Q: What is the target, and what is its site like?

A: It is a bacterial protein of the pyridoxamine 5'-phosphate oxidase family. The site spans strands, loops and helices, mixing hydrophobic and charged side chains. All structures and effects of swaps here are computed, not measured.

Q: Here is the target: MARVLGDTLPKEIMQALDGRYLERKFGSAYLMVTSDADGTPRPCMLSAGEVLARDEKTLRVGLWPHSNTSRNLARGSPVLICFVAPGTVLYVKGRARPLAPVEGVDIARFEVTVTVVESDLHEGLPVVQGISFTSETGDIGPILDGWRRVLAALAAD

And the starting minibinder, 94 residues long: GIKEILEKVKEYKAGDKEKFQEIIRGLIKETREIMSAKEVDEEKAEELKEAINAFYKLLKEQDVSEELADPEIKKEYKELIGLAAMFLFAKADF

Predicted structure:
Amino acid sequence: MARVLGDTLPKEIMQALDGRYLERKFGSAYLMVTSDADGTPRPCMLSAGEVLARDEKTLRVGLWPHSNTSRNLARGSPVLICFVAPGTVLYVKGRARPLAPVEGVDIARFEVTVTVVESDLHEGLPVVQGISFTSETGDIGPILDGWRRVLAALAAD
Amino acid sequence: GIKEILEKVKEYKAGDKEKFQEIIRGLIKETREIMSAKEVDEEKAEELKEAINAFYKLLKEQDVSEELADPEIKKEYKELIGLAAMFLFAKADF
């Protein structure tokens, strides 16, 4: 059973999503779940280049403006982010609001206010790996460049 | 359009630099158009996802090192890879 930790982001998440050291963070993904209008859960994969921890209560997410996930967040869907990594299983729950677009950057920005953080770590059955991906091309430079542009947009007020 | 690009990807045989570059340019163009559109045709967005995924399958199944030895093709390829990652990762849920 998941255990409630509180309503602020743990240090592990703050460090993983601080917008820094993106090359080291390449290859890890986090699942974000929203609710469609009919109540159906909708998953979406996030990387460290598409979500930014602004402070312990606030995440910003950069999404495609016309994706179903963006529509769900714009409609007021609850947000769940599953942060699973070695030794870590954290569920971040919150509510999103849309932010004004940044000129020249074609992403939808959302600010997620954290309402609950839960841990589902079981010491007898340690998690050894979260969701991971790689690049078929091997050259991640273009991907990191795109992530840096998204994160800069997320940091802007 | 996108369906035509998808067919070119499916039919592609390694060694045809001109067709490879044509595919890359088509995918870049379609991806930029969809990402900048005020209204998104969900069918077109799904078709683009299919075409990009077919292109990744092409890269996995065929040796395109001769095509990528051309500096202009390599530059455009890198542009496509960055755009495709932005389109597919976390946001191409249409």
């Amino acid at each position: 059973m998941a255990r409630v930790l509180g309503d602020t982001l743990p240090k592990e998440i703050m460090q993983a999503l601080d917008g820094r050291y993106l090359e080291r963070k390449f290859g890890s993904a986090y699942l974000m779940v929203t609710s469609d209008a009919d109540g159906t859960p909708r998953p979406c994969m996030l990387s460290a280049g598409e979500v930014l921890a602004r402070d312990e209560k606030t995440l910003r997410v950069g999404l495609w403006p016309h994706s179903n996930t963006s529509r769900n967040l714009a409609r007021g869907s609850p947000v769940l982010i599953c942060f699973v990594a070695p030794g870590t299983v954290l569920y971040v729950k919150g509510r999103a609001r849309p932010l004004a677009p940044v000129e020249g950057v074609d992403i939808a920005r959302f600010e997620v206010t954290v309402t609950v953080v839960e841990s589902d770590l079981h010491e007898g059955l340690p998690v050894v790996q979260g969701i991971s991906f790689t690049s078929e091309t091997g050259d991640i430079g273009p991907i990191l460049d795109g992530w840096r542009r998204v994160l800069a947009a997320l940091a802007a007020d | 359009g996108i369906k035509e690009i998808l067919e070119k990807v499916k039919e592609y045989k390694a060694g045809d630099k001109e067709k490879f570059q044509e595919i890359i340019r088509g995918l870049i163009k379609e991806t930029r158009e969809i990402m900048s559109a005020k209204e998104v045709d969900e069918e077109k967005a799904e078709e683009l996802k299919e075409a990009i995924n077919a292109f990744y399958k092409l890269l996995k199944e065929q040796d395109v090192s001769e095509e990528l030895a051309d500096p202009e093709i390599k530059k455009e390829y890198k542009e496509l890879i960055g755009l495709a990652a932005m389109f597919l990762f976390a946001k191409a849920d249409f």

Each trial alters the parent sequence, the best binder so far. Should I order the variant with valine in place of Ile34 and isoleucine in place of Phe87?

A: Predicted binding is about the same. These swaps shrink hydrophobic side chains in helices 2 and 5. Neither version settles reliably on the target, so the parent sequence stays.

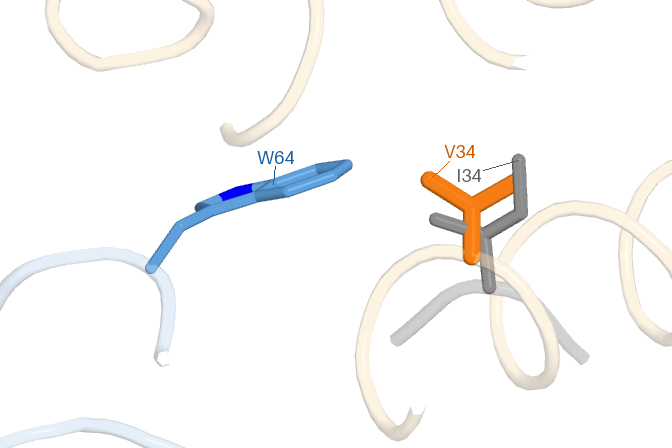
Valine in place of Ile34 near target Trp64, with the old side chain gray, the new one orange and the target blue. Dashes in these pictures mark polar contacts in a single prediction; the discussion ignores those that don't recur across predictions.

Q: Do leucine in place of Asn53, phenylalanine in place of Met86 and methionine in place of Phe89 improve binding?

A: Yes, predicted binding goes up, and all three carry forward. A defined complex appears. In helix 5, Phe86 rests against target Glu50, Leu63, Trp64 and Ile107, while Met89 meets target Met45 and Phe133. A ring and a flexible chain plausibly suit these largely greasy patches. Leu53, in helix 3, makes no lasting contact, but no swap is tested alone.

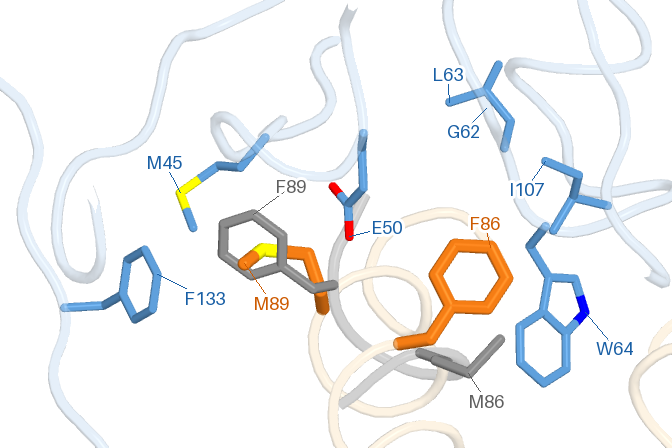
Methionine in place of Phe89 and phenylalanine in place of Met86, with target Met45, Leu63, Trp64, Ile107 and Phe133.

Q: Does the variant with proline in place of Lys60, glycine in place of Phe86 and valine in place of Asp93 outperform the parent sequence?

A: No, it is predicted to underperform badly, with no reliable placement. In the parent sequence, Lys60 in helix 3 forms a salt bridge with target Glu136. Asp93, in the final loop, forms one with target Arg42 and hydrogen-bonds to target Ser67, Asn68 and Thr69. Both charges go, along with the Phe86 ring, so any swap could be responsible.

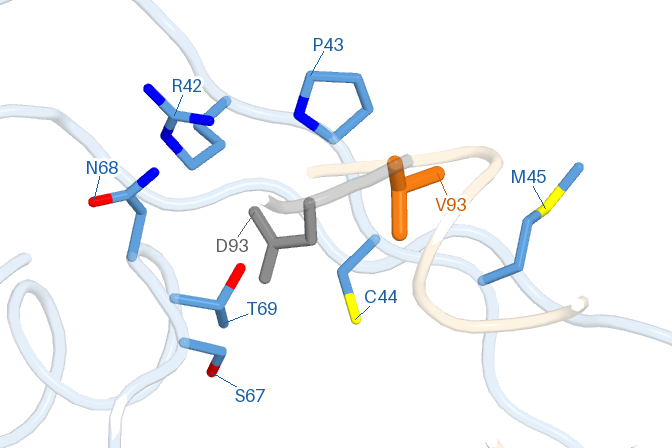
Valine in place of Asp93, with target Arg42, Ser67, Asn68 and Thr69.

Q: True or false: leucine in place of Met35, proline in place of Ala37 and lysine in place of Ile81 weaken binding.

A: True, predicted binding is far weaker, and the complex is uncertain. Met35 in helix 2 lies against target Trp64, Pro65 and Asp106, loop residue Ala37 grazes target His66, and Ile81 in helix 5 meets target Pro142. Branching, a stiffer loop or a charge at a nonpolar contact could each spoil the fit.

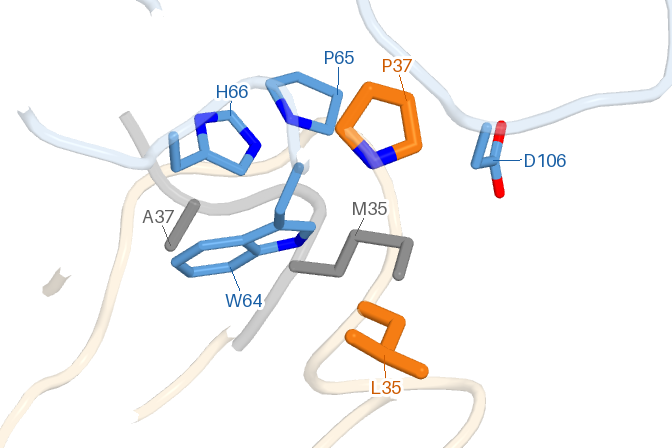
Leucine in place of Met35 and proline in place of Ala37, with target Trp64, Pro65, His66 and Asp106.

Q: Tell me if serine in place of Thr31 and tyrosine in place of Met89 compromise binding.

A: Yes, severely in the prediction, leaving no clear arrangement. Thr31 in helix 2 only brushes target Trp64. Tyrosine may be too bulky or rigid where Met89 meets target Met45 and Phe133. The starting design also has a ring there and fails to settle.

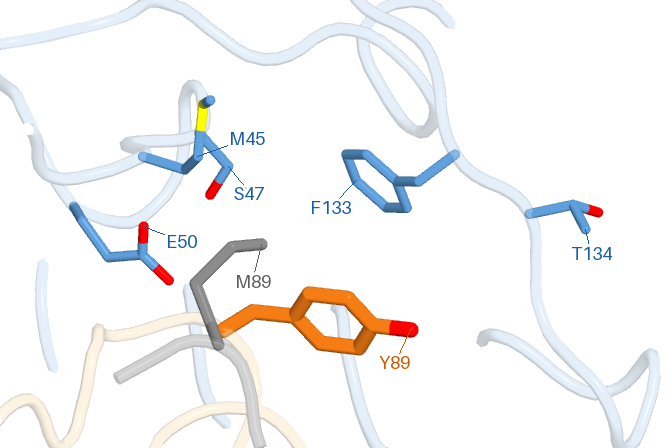
Tyrosine in place of Met89, with target Met45 and Phe133.

Q: Would tryptophan in place of Phe87, lysine in place of Asp93 and methionine in place of Phe94 bind better or worse?

A: Much worse, as modelled, with no dependable placement. Phe87 and the terminal Phe94 both lean on target Trp64, and the Phe94 backbone hydrogen-bonds to target Asn68. Besides altering both rings, this trial puts a positive charge where target Arg42 could repel it.

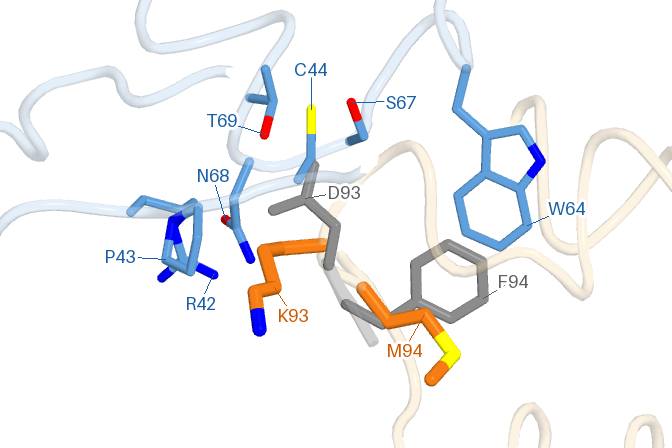
Lysine in place of Asp93 and methionine in place of Phe94, with target Arg42, Trp64 and Asn68.

Q: Do alanine in place of Tyr56 and leucine in place of Phe87 help?

A: No, predicted binding falls sharply and the complex is unresolved. Tyr56 in helix 3 lies against target Glu136 and Thr137. Losing its ring and the one beside target Trp64 probably leaves too little contact surface.

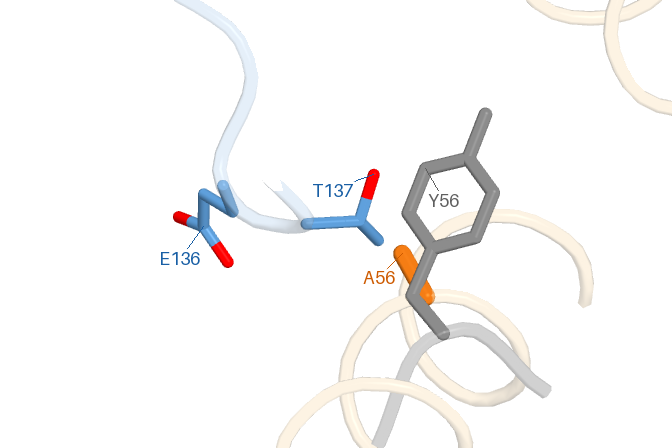
Alanine in place of Tyr56, with target Glu136 and Thr137.

Q: Do leucine in place of Lys38 and proline in place of Phe94 beat the parent sequence?

A: No, they are predicted to underperform. Loop position 38 keeps its hydrogen bond to target Arg71, which uses the binder's backbone. Pro94 loses the contacts with target Trp64 and Asn68, making it the likelier cause. Asp93 also loses its backbone-to-backbone bond with target Asn68, and Met35 leaves target Pro65 and Asp106.

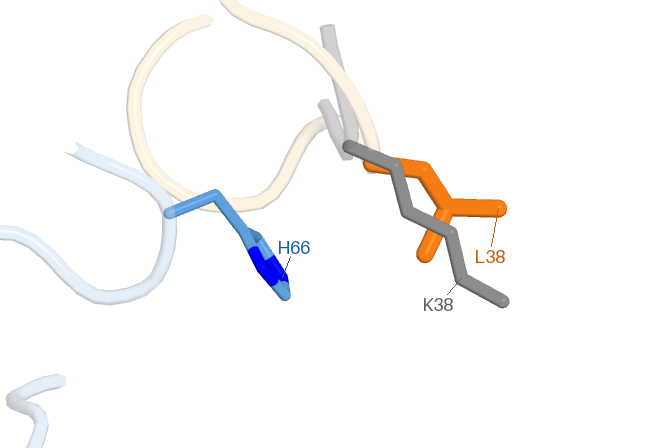
Leucine in place of Lys38, with target His66.

Q: True or false: methionine in place of Phe86 and tryptophan in place of Asp93 make a weaker binder.

A: True, much weaker by prediction, with no settled position. Position 86 gives up its ring beside target Leu63 and Trp64, and bulky tryptophan cannot reproduce aspartate's salt bridge to target Arg42.

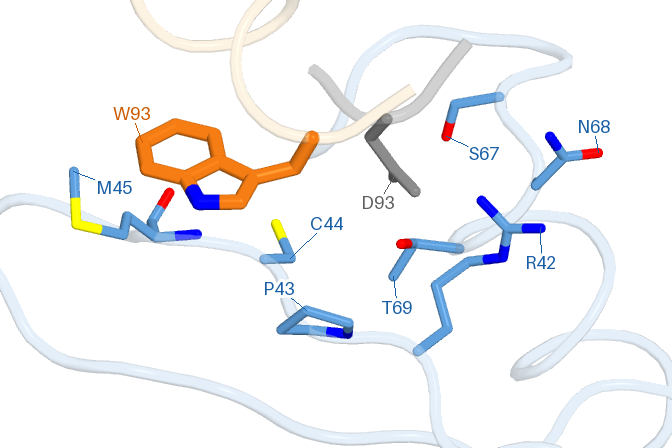
Tryptophan in place of Asp93, with target Arg42, Ser67, Asn68 and Thr69.

Q: Do asparagine in place of Glu11 and alanine in place of Gly82 compromise binding?

A: They don't; predicted binding strengthens greatly, and both are kept. Position 11, in helix 1, has no persistent target contact either way. Gly82 grazes target Pro142 and Ile143, while Ala82 also brushes target Gly146 and Arg149. Its methyl may fill a small gap and steady helix 5, though such light contacts hardly explain so large a gain.

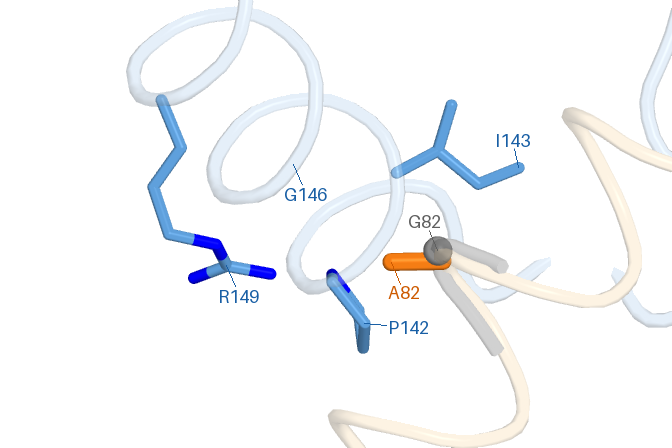
Alanine in place of Gly82, with target Pro142, Ile143, Gly146 and Arg149.

Q: Is a variant with arginine in place of Ser36, glutamate in place of Tyr56 and valine in place of Ala85 worth ordering?

A: Predicted binding drops steeply, and no clear complex remains. Ser36 in helix 2 skims target Asp106, Tyr56 rests on target Thr137, and Ala85 in helix 5 sits against target Ile143. Arginine or valine may crowd the interface, while glutamate removes a ring and brings negative charge near target Glu136.

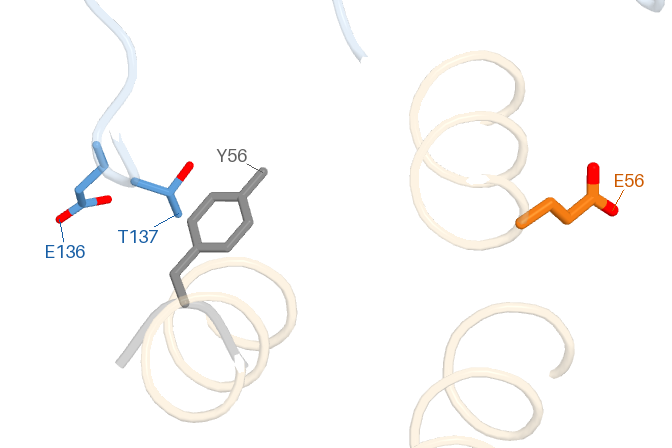
Glutamate in place of Tyr56, laid onto the earlier design's pose, with target Glu136 and Thr137.

Q: Do methionine in place of Leu59 and alanine in place of Met89 improve things?

A: No, it is predicted to bind worse. Position 59 in helix 3 loses its faint touch on target Thr137, and alanine seems too short to reach target Phe133. Tyr77 in helix 5 also loses its hydrogen bond to target Asp139. New contacts from Tyr56 to target Glu136 and Asp93 to target Ser67 apparently don't compensate.

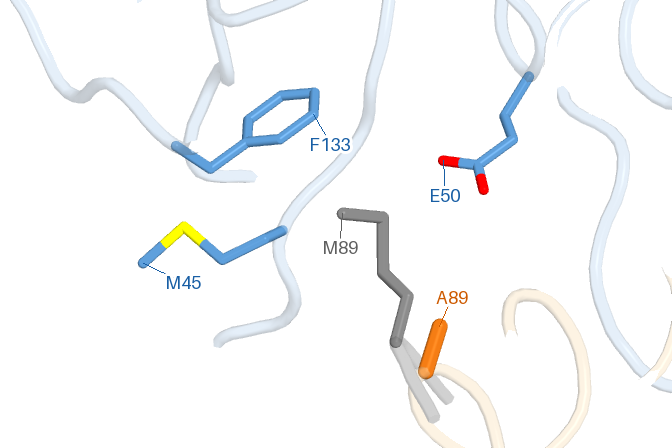
Alanine in place of Met89, with target Met45, Glu50 and Phe133.

Q: Do aspartate in place of Phe86 and histidine in place of Phe94 outperform the parent sequence?

A: No, they fall far behind in predicted binding, without a trustworthy placement. Aspartate brings charge to the hydrophobic patch of target Leu63, Trp64 and Ile107, which is probably costly. Histidine also makes the terminal ring beside target Trp64 more polar.

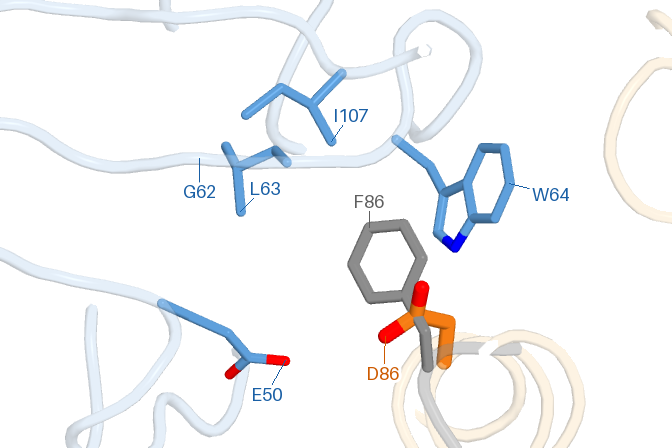
Aspartate in place of Phe86, with target Glu50, Leu63, Trp64 and Ile107.

Q: True or false: tyrosine in place of Phe20 and leucine in place of Ile34 weaken binding.

A: False, predicted binding is stronger, and both helix 2 swaps carry forward. Position 20 has no stable target contact before or after, and Leu34 meets target Trp64 as isoleucine does. Leucine may suit the helix better, but the contacts don't explain the gain.

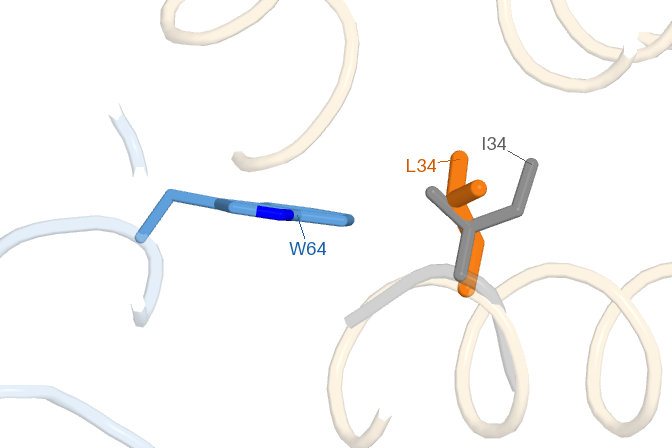
Leucine in place of Ile34, with target Trp64.

Q: Tell me if histidine in place of Tyr77 and tyrosine in place of Phe87 hurt binding.

A: Yes, heavily in the prediction. His77 loses the hydrogen bond to target Asp139, perhaps because it is shorter, while Tyr87 still meets target Trp64. The Lys60 salt bridge goes, as do contacts from Ala90 to target Trp64 and Asp93 to target Thr69. Val40 gains target His66, and Phe86 gains target Glu50 and Gly62, suggesting a shifted fit.

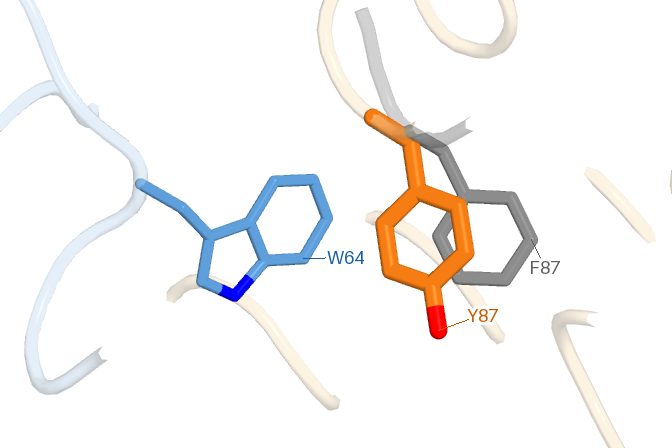
Tyrosine in place of Phe87, with target Trp64.

Q: Better or worse with phenylalanine in place of Met35 and valine in place of Phe87?

A: Far worse, as computed. Both still touch target Trp64, and Phe86 gains target Glu50, but position 35 loses target Pro65, Asp106 and Ile107. A rigid ring may not follow that surface as methionine does, and valine offers less area than phenylalanine.

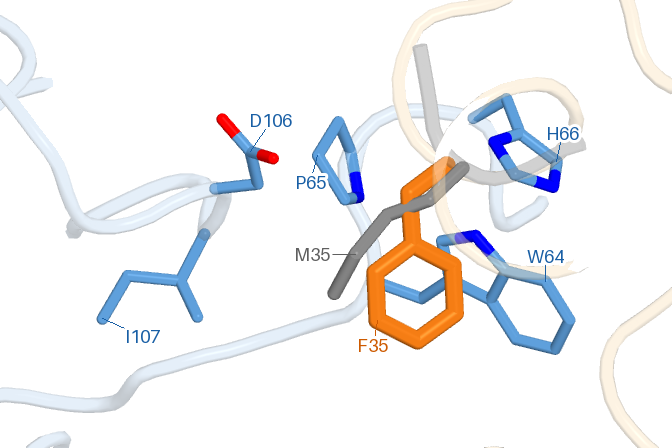
Phenylalanine in place of Met35, with target Trp64, Pro65, Asp106 and Ile107.

Q: Do lysine in place of Met35, aspartate in place of Tyr56 and leucine in place of Phe86 raise binding?

A: No, predicted binding falls a long way, and the placement becomes uncertain. Charges arrive where Met35 covers target Trp64 and Ile107 and where Tyr56 covers target Thr137. Leucine stays hydrophobic but may underfill the space left by Phe86.

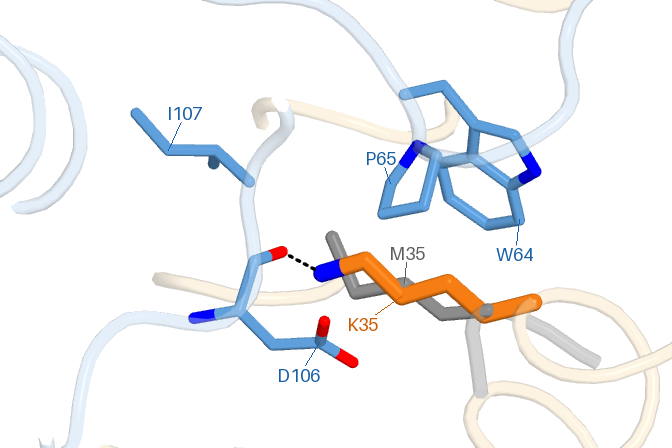
Lysine in place of Met35, with target Trp64, Pro65, Asp106 and Ile107.

Q: Do alanine in place of Ser36 and leucine in place of Lys78 outperform the parent sequence?

A: No, they are predicted to underperform greatly. Position 36 trades a light touch on target Asp106 for one on target His66. Lys78 in helix 5 lies against target Pro142, whereas leucine only grazes target Asp145 and Arg149, whose charges may suit it poorly.

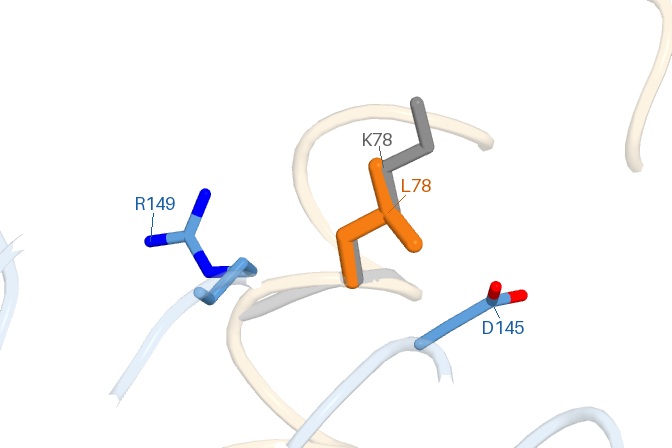
Leucine in place of Lys78, with the old binder laid onto the new pose, beside target Asp145 and Arg149.

Q: Which design is best overall?

A: It combines Asn11, Tyr20, Leu34, Leu53, Ala82, Phe86 and Met89, with a confidently modelled interface and far better predicted binding than the start.

Its sequence: GIKEILEKVKNYKAGDKEKYQEIIRGLIKETRELMSAKEVDEEKAEELKEAILAFYKLLKEQDVSEELADPEIKKEYKELIALAAFFLMAKADF

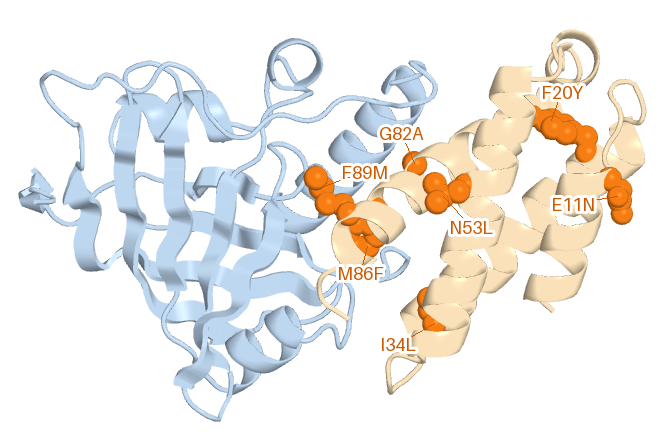
The final complex, target pale blue and binder pale orange, with side chains that differ from the start as orange spheres.

Q: What does this target want from a binder?

A: The predictions favor a hydrophobic cluster around target Trp64, built from Leu34, Met35, Phe86, Phe87, Ala90 and Phe94. They favor flexible methionine at 35 and 89, the latter reaching target Phe133, and small alanines at 82 and 85 near target Ile143. Lys78 and Ile81 cover target Pro142, and Tyr56 covers target Thr137.

The favored polar links are Asp93 to target Arg42 and the Ser67 to Thr69 stretch, Lys60 to target Glu136, and Tyr77 to target Asp139.

The predictions disfavor charge in the hydrophobic cluster, rings at 35 or 89, and replacing Tyr56, Phe86, Phe87, Asp93 or Phe94. Since every trial combines swaps, each single-position preference remains an inference.